Client: The target is DNA-directed RNA polymerase subunit Rpo5, from the DPANN group.

Target sequence: MEVLIKLLEHDLIPKHEILTPEGAEAVLKKYGVTRELMPQIKEKDPAIEEMKAKPGDIIKITRNNPVTGKSYYYRVVIEG

Starting antibody Fv, with heavy (HC) and light (LC) chains each numbered sequentially: VH: QITLKESGPTLVKPTQTLTLTCTFSGFSLDTSEIGVSWIRQPPGKALEWLASIYSYDTKDYNPSLKSRLTVTKDTSKNQVVLTMTNMDPVDTATYYCARSDYMSFDYWGQGTLVTVSS VL: DIQMTQSPSSLSTSVGDRVTITCRASQDIDKLLAWYQQKPGKAPKLLIYDASSLQSGVASRFSGSGSGTDFTFTISSLQPEDVATYFCQQAFLIPRTFGQGTKLEIK

Here is the predicted structure of the unmutated complex.
Amino acid sequence: MEVLIKLLEHDLIPKHEILTPEGAEAVLKKYGVTRELMPQIKEKDPAIEEMKAKPGDIIKITRNNPVTGKSYYYRVVIEG
Amino acid sequence: QITLKESGPTLVKPTQTLTLTCTFSGFSLDTSEIGVSWIRQPPGKALEWLASIYSYDTKDYNPSLKSRLTVTKDTSKNQVVLTMTNMDPVDTATYYCARSDYMSFDYWGQGTLVTVSS
Amino acid sequence: DIQMTQSPSSLSTSVGDRVTITCRASQDIDKLLAWYQQKPGKAPKLLIYDASSLQSGVASRFSGSGSGTDFTFTISSLQPEDVATYFCQQAFLIPRTFGQGTKLEIK
Repeated sequence: MEVLIKLLEHDLIPKHEILTPEGAEAVLKKYGVTRELMPQIKEKDPAIEEMKAKPGDIIKITRNNPVTGKSYYYRVVIEG
Repeated sequence: QITLKESGPTLVKPTQTLTLTCTFSGFSLDTSEIGVSWIRQPPGKALEWLASIYSYDTKDYNPSLKSRLTVTKDTSKNQVVLTMTNMDPVDTATYYCARSDYMSFDYWGQGTLVTVSS
Repeated sequence: DIQMTQSPSSLSTSVGDRVTITCRASQDIDKLLAWYQQKPGKAPKLLIYDASSLQSGVASRFSGSGSGTDFTFTISSLQPEDVATYFCQQAFLIPRTFGQGTKLEIK
């Protein structure tokens, strides 16, 4: 029971999704940031490769912890 | 048994280039969010993140130091290498490597003190 | 850069006491905050990630809460081995930044 609960709390592969251009601009405006201040992810990374993300896209990553709920973070796609 | 260990020179002269190697075991760089980061701590001061390199070669650098830093990896040797150019006495610090995910640094090496002086 | 400001900068209290340390981010970082313990001469140890999730192998007397800009770290009942410096870290934006630390001592 405790081991299973800890594994669920440590989601190994968080959900990745490409924001629409409008969604990306909303995120940038909401947090007052430019793409240069965001952490990066390469377009050929297996986590996003099948999604065919393009350089400049913003990826929303959702980590779901059954105890503490969801948390969101963002990465900008770069060439490679 | 996740372990990391920093190796390299402990004394560097001003203007020289520092090269540090992180050798790790108990995990592989084969999962997108898993990487190795370099963090330093000047004596008695706060920690400063330097750079991260992830399994599929995404690299993030501290913008204030980006022109001086290069991070690379050799996945077959379980090694990550940090290069920092134009060292100055203010760069004297304990340098750590740590296993990283997107959010935190869950396993740290013991650190290596690098002194920059004539 | 996102500035992380901790309060208090130092704290002296008794074994068994409840300890509360706060961390304020200069902008919204959602829940992307971690707490670390560092003993003199040692590497930091991760205690809390994602603001409130307890790292594997960490004692249950440690906890964290908060989101957005205001975060709290708590030790429910201070033990002698908890003497250390504690600090927060955000991973929302580059550069990842750390709080200046809170030095915890026993009276």

Consultant: Every binding outcome here is judged from predicted structures, so neither structures nor outcomes are measured.

Client: What does HC T58Q + HC M103Q do in the first round?

Consultant: It ranks far worse than the start. HC T58 normally rests against target Q40 and I41 and hydrogen-bonds to the K42 backbone, while HC M103 lies on target R63 and Y73. The mutant cannot be placed reliably, leaving each mutation's part unclear.

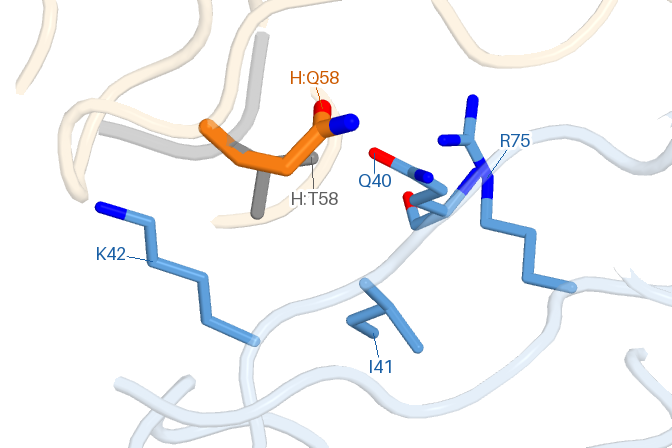
HC T58Q, old side chain gray and new orange, with target Q40, I41 and K42 in blue. In every panel, a dashed line is a polar contact in that particular model; the description keeps to bonds found in a majority of the models.

Client: What about LC Y49F?

Consultant: It ranks about level with the start, which remains the running best. This framework residue only grazes target N65 either way, so its hydroxyl seems dispensable.

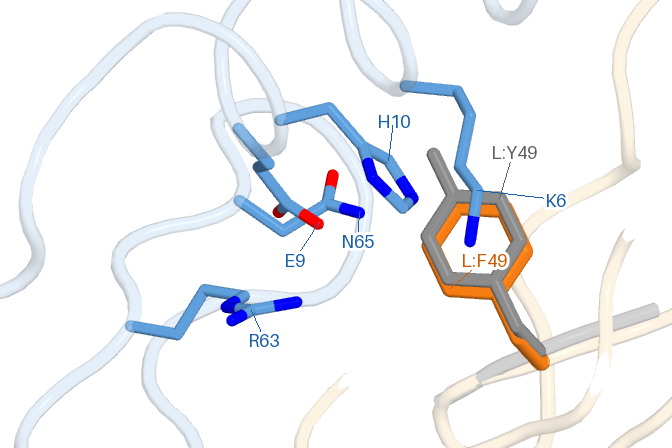
LC Y49F with target R63 and N65.

Client: And LC S53N?

Consultant: It is predicted to boost binding and is carried forward. In CDR-L2, serine hydrogen-bonds to target N65, whereas asparagine fits against both N65 and T68 and bonds to T68. The longer amide probably offers useful reach while staying polar. LC K31 also gains a bond to the target's K70 backbone.

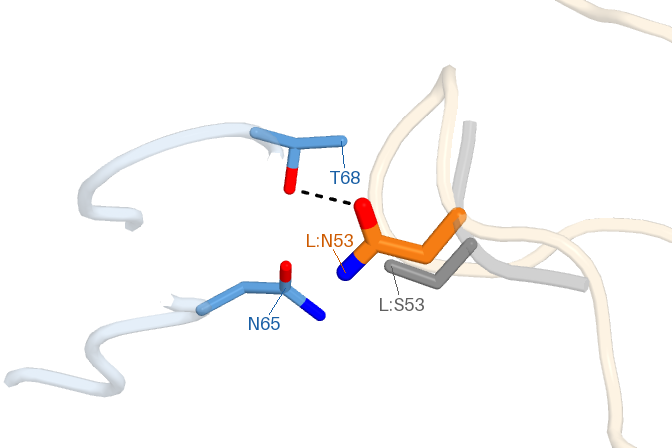
LC S53N with target N65 and T68.

Client: How does HC T58Q fare alone?

Consultant: It is a poorer predicted binder than the running best. Glutamine hydrogen-bonds to target Q40 but gives up I41 and the K42 backbone. Threonine's short, branched shape seems to hold its hydroxyl at a suitable distance from this strand.

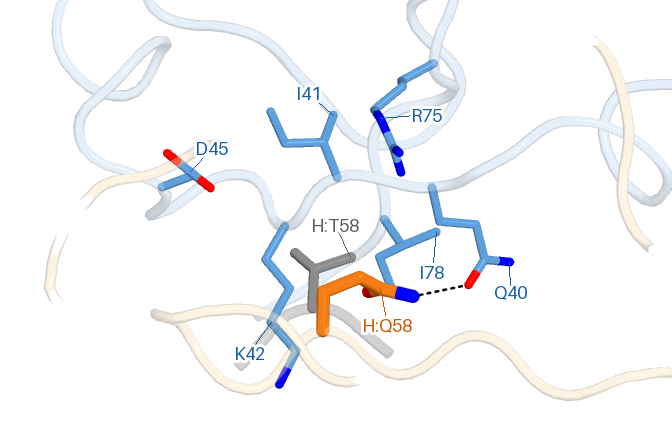
HC T58Q with target Q40, I41 and K42.

Client: What happens with HC D60S + HC Y102T?

Consultant: By the model, it is far less likely to bind. HC D60 ordinarily bonds to the target's Q40 backbone and forms a salt bridge with R75, while HC Y102 covers target I61, Y73 and R75. The smaller pair yields no dependable arrangement, and their effects cannot be separated.

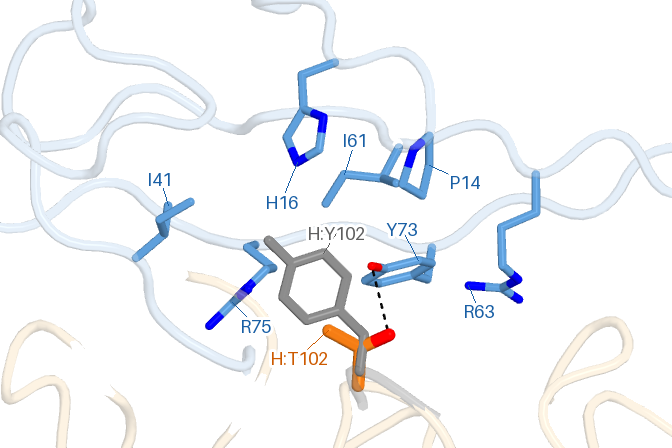
HC Y102T with target I61, Y73 and R75.

Client: And LC I94Q?

Consultant: It is predicted to diminish binding sharply. This CDR-L3 isoleucine nestles against target M38 and P39, and its backbone hydrogen-bonds to that of L37. Glutamine touches L37 and P39 but loses the bond, suggesting that the nonpolar side chain helps align the main chain.

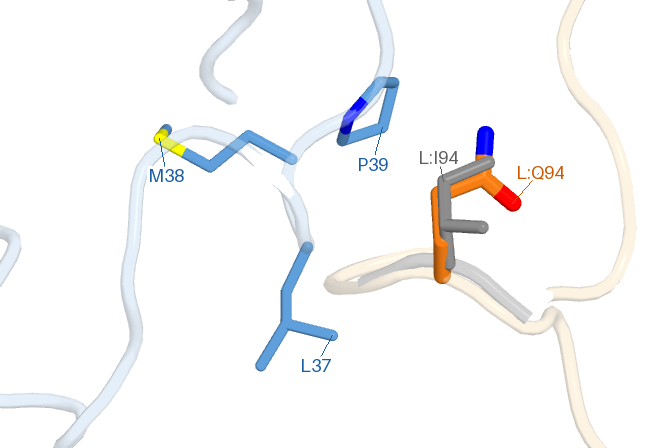
LC I94Q with target L37, M38 and P39.

Client: What does HC Y56S do?

Consultant: It ranks far worse. The tyrosine ring in CDR-H2 lies across target loop residues D45 and P46. Serine adds a hydrogen bond to D45 but leaves P46 uncovered, and that bond apparently cannot replace the ring's broad surface.

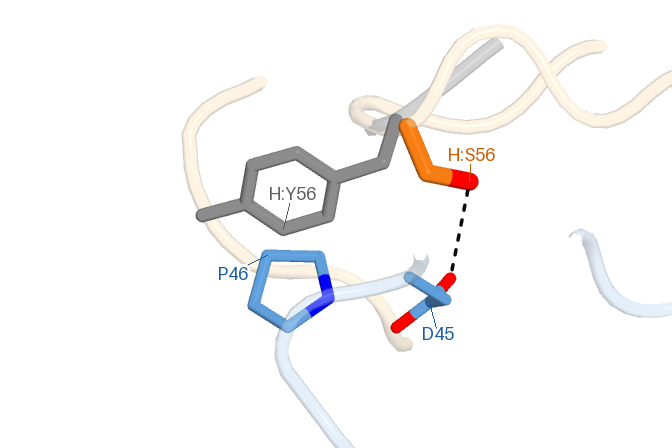
HC Y56S with target D45 and P46.

Client: How about LC L93W?

Consultant: This is a better predicted binder and becomes the running best. Leucine contacts target V33 and M38; tryptophan keeps them and extends to Y31 and L37, plausibly filling this hydrophobic patch more fully. The gain comes despite HC D60 losing its salt bridge to target R75.

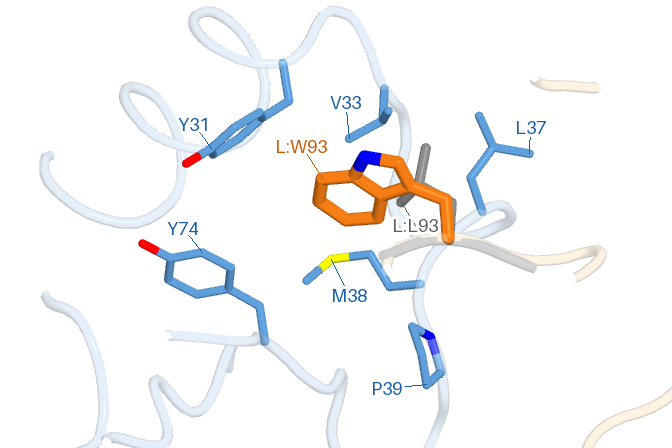
LC L93W with target Y31, V33, L37 and M38.

Client: What comes of HC M103Q + LC A91K?

Consultant: The pair ranks better, and both are kept. HC 103 trades methionine's contact with target R63 for glutamine's packing and hydrogen bond with Y73. LC 91 has no consistent target contact before or after, though HC D60 and LC R96 now meet target P39. The new bond may help, but neither mutation can be credited alone.

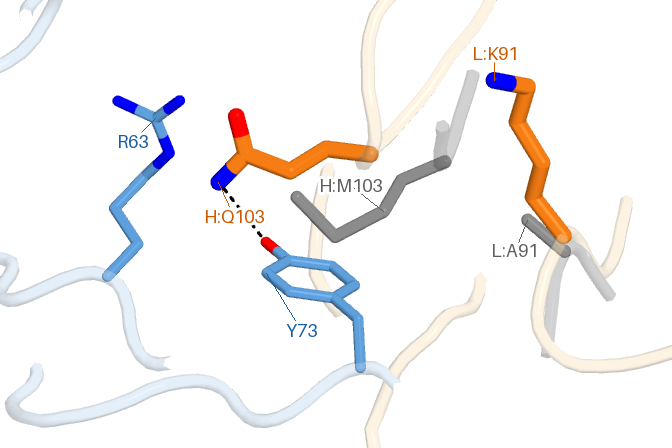
HC M103Q + LC A91K with target R63 and Y73.

Client: And LC F92L?

Consultant: Predicted binding is essentially unchanged, so phenylalanine stays. Its ring touches target Y31 and Y74, while leucine reaches only Y31. Elsewhere, HC E33 gains a salt bridge to target R75 and HC Q103 loses its bond to target Y73, so gains and losses may cancel.

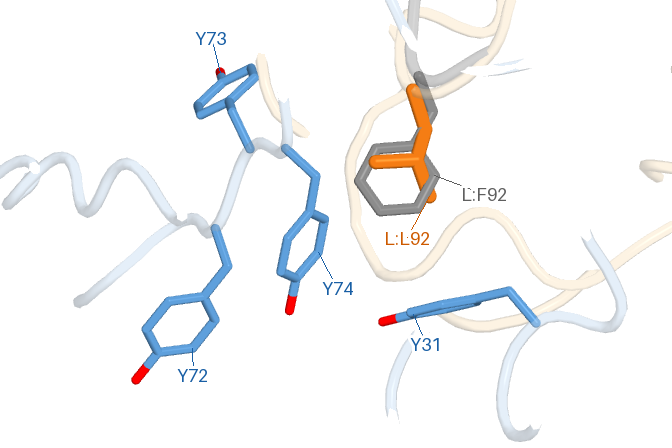
LC F92L with target Y31 and Y74.

Client: What about LC I94F?

Consultant: The model makes it much less likely to bind. Phenylalanine keeps target P39 but loses L37, including the backbone bond. The antibody shifts, and HC T58 and HC D60 lose their bonds to the target backbone too. Alongside the glutamine result, this suggests that shape matters as well as hydrophobicity.

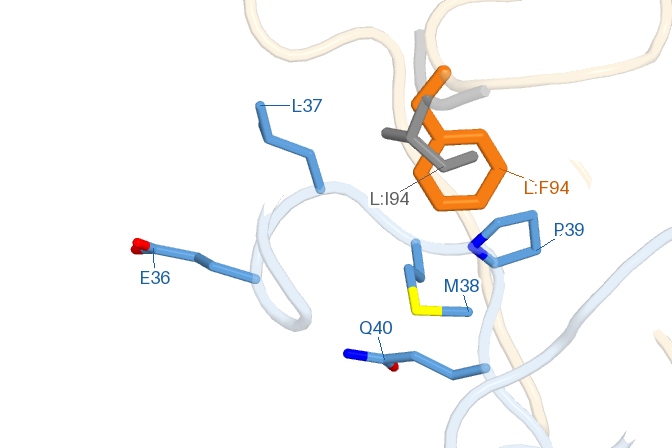
LC I94F with target L37, P39 and Q40.

Client: How does HC Y56L + LC F92H compare?

Consultant: It ranks worse than the running best. HC L56 retains target D45 and gains a backbone hydrogen bond with K42, but lets go of P46. LC H92 keeps target Y74 and loses Y31. The salt bridge from HC D57 to target K42 also disappears. Either mutation could be responsible.

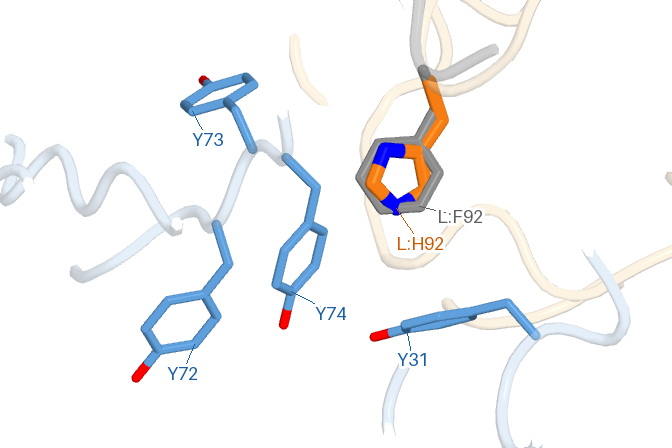
LC F92H with target Y31 and Y74.

Client: And HC T58L + HC D60R?

Consultant: Together they make a far poorer predicted binder. Leucine touches target Q40, K42 and I78 but has no hydroxyl for the K42 backbone. Arginine reverses the charge and bonds to the target backbone at E36 and M38 instead of Q40. These new contacts seem a poor substitute for the original pairing along the strand.

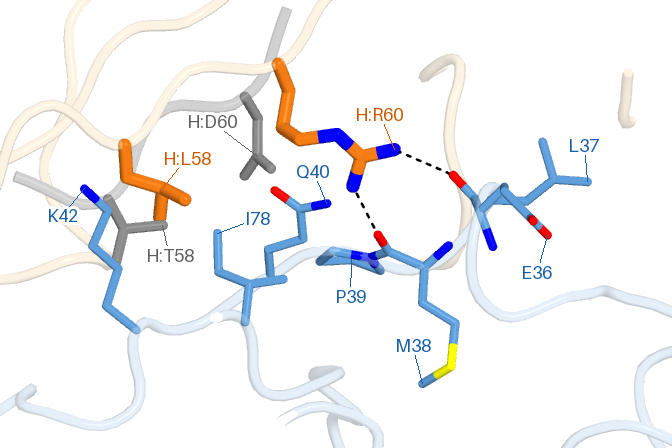
HC T58L + HC D60R with target E36, M38, Q40 and K42.

Client: What does HC Y56M give?

Consultant: It is predicted to diminish binding. Methionine still covers target D45 and P46, but HC S32 loses its bond to target D45, and HC D57 its salt bridge to target K42. A flexible chain may support the surrounding contacts less well than a ring.

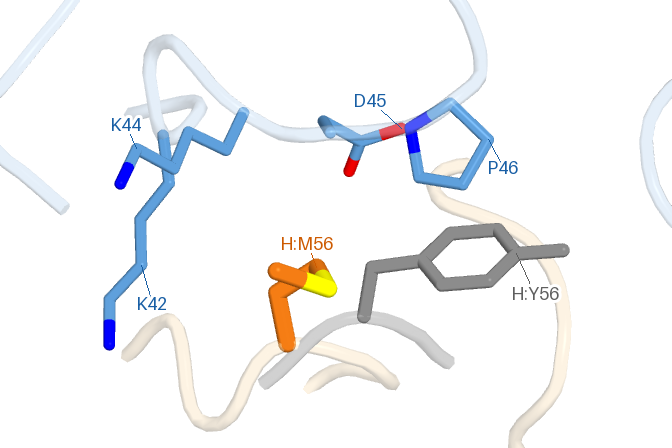
HC Y56M with target K42, D45 and P46.

Client: How about HC Y102M?

Consultant: It ranks about the same and is not adopted. In the running best, tyrosine lies against target P14, I61, Y73 and R75 and hydrogen-bonds to H16. Methionine exchanges H16 and R75 for R63 and S71 while keeping the rest, so nonpolar coverage may suffice.

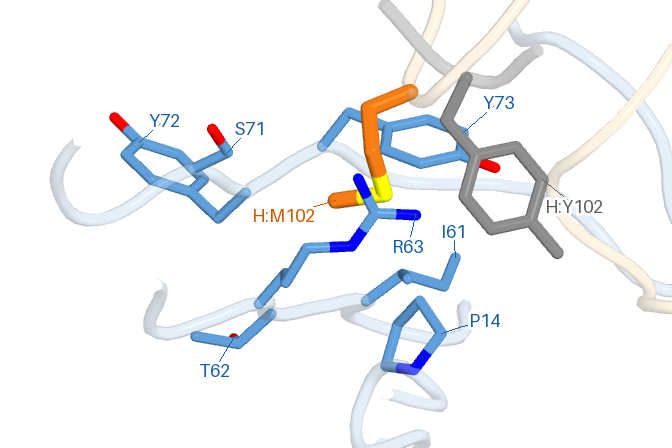
HC Y102M with target P14, I61, R63 and Y73.

Client: And HC D60I?

Consultant: A large drop in binding is predicted. Aspartate sits against target P39 and bonds to the Q40 backbone, a bond isoleucine's side chain cannot make. That loss is a plausible cause, but there is no trustworthy mutant structure to confirm it.

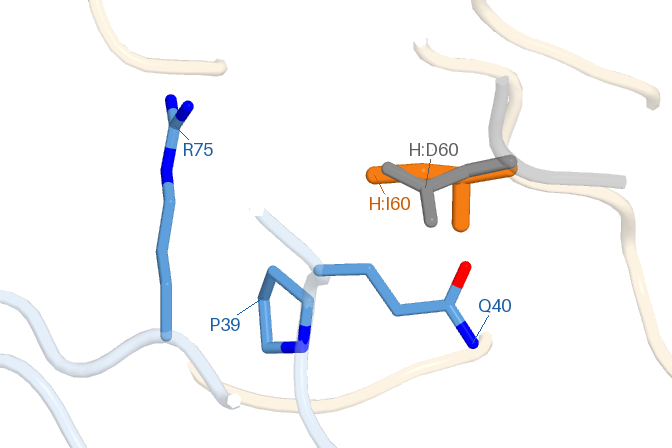
HC D60I with target P39, Q40 and R75.

Client: What happens with HC Y56Q?

Consultant: It ranks far worse. Like tyrosine, glutamine contacts target D45 and P46, yet HC D57 and HC T58 lose their polar links to target K42. Merely reaching the loop appears insufficient; as with serine, a polar replacement fares worse than methionine.

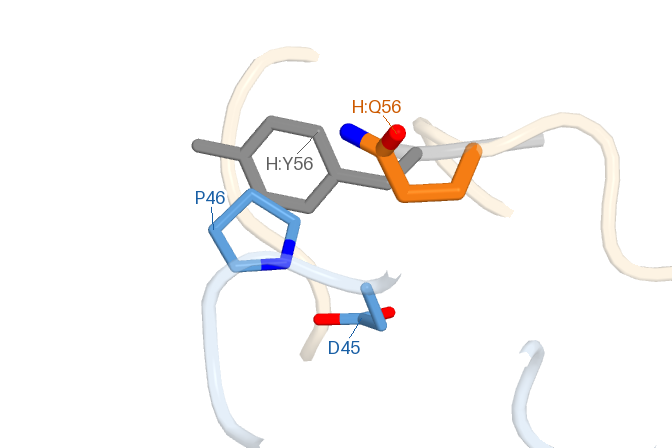
HC Y56Q with target D45 and P46.

Client: And HC Y102L?

Consultant: By the model, it is about as likely to bind, so tyrosine stays. Leucine keeps target I61 and Y73 while giving up P14, H16 and R75. Tyrosine, methionine and leucine all cover I61 and Y73, which may be this position's main job.

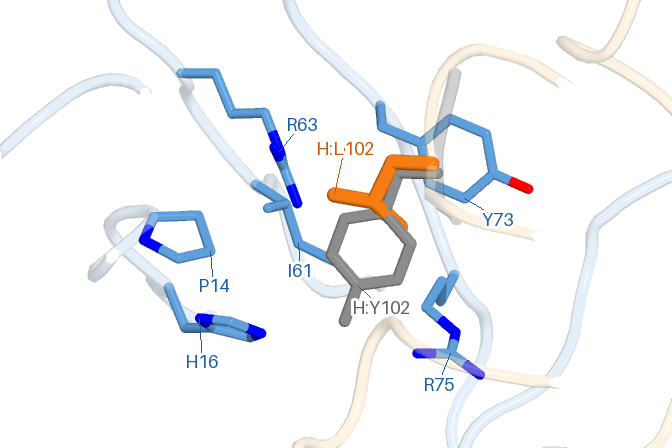
HC Y102L with target H16, I61 and Y73.

Client: Which design is best overall?

Consultant: The one carrying HC M103Q + LC S53N + LC A91K + LC L93W. It ranks far better than the start, and its interface is predicted with confidence.

Its sequence: VH: QITLKESGPTLVKPTQTLTLTCTFSGFSLDTSEIGVSWIRQPPGKALEWLASIYSYDTKDYNPSLKSRLTVTKDTSKNQVVLTMTNMDPVDTATYYCARSDYQSFDYWGQGTLVTVSS VL: DIQMTQSPSSLSTSVGDRVTITCRASQDIDKLLAWYQQKPGKAPKLLIYDASNLQSGVASRFSGSGSGTDFTFTISSLQPEDVATYFCQQKFWIPRTFGQGTKLEIK

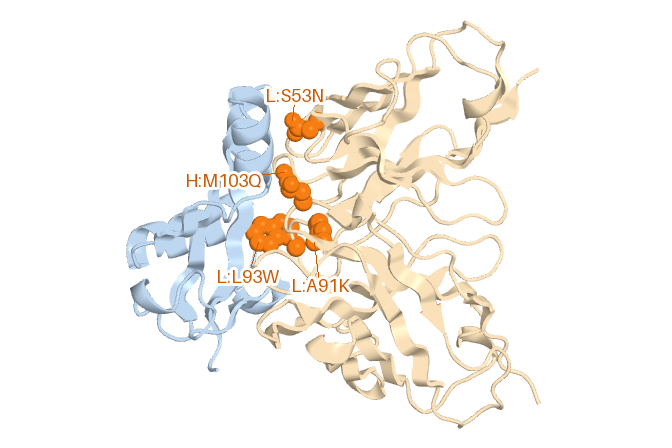
The whole final complex, target pale blue and binder pale orange, with side chains that differ from the start as orange spheres.

Client: So what does this target want from a binder?

Consultant: The predictions favor a close fit along target L37 to P46. That means branched, nonpolar LC I94 with its backbone bond to target L37, short polar HC T58 and HC D60 bonding to the target backbone, and an aromatic HC Y56 over target D45 and P46.

They also favor a large aromatic at LC 93 for the patch around target Y31, V33 and M38, asparagine at LC 53 beside target T68, and HC Q103 together with LC K91. HC 102 accepts methionine or leucine, and LC 92 leucine, without predicted gain.

They argue against replacing the ring at HC 56, especially with a polar side chain, lengthening HC 58, making HC 60 hydrophobic, or putting an amide or a bulky ring at LC 94.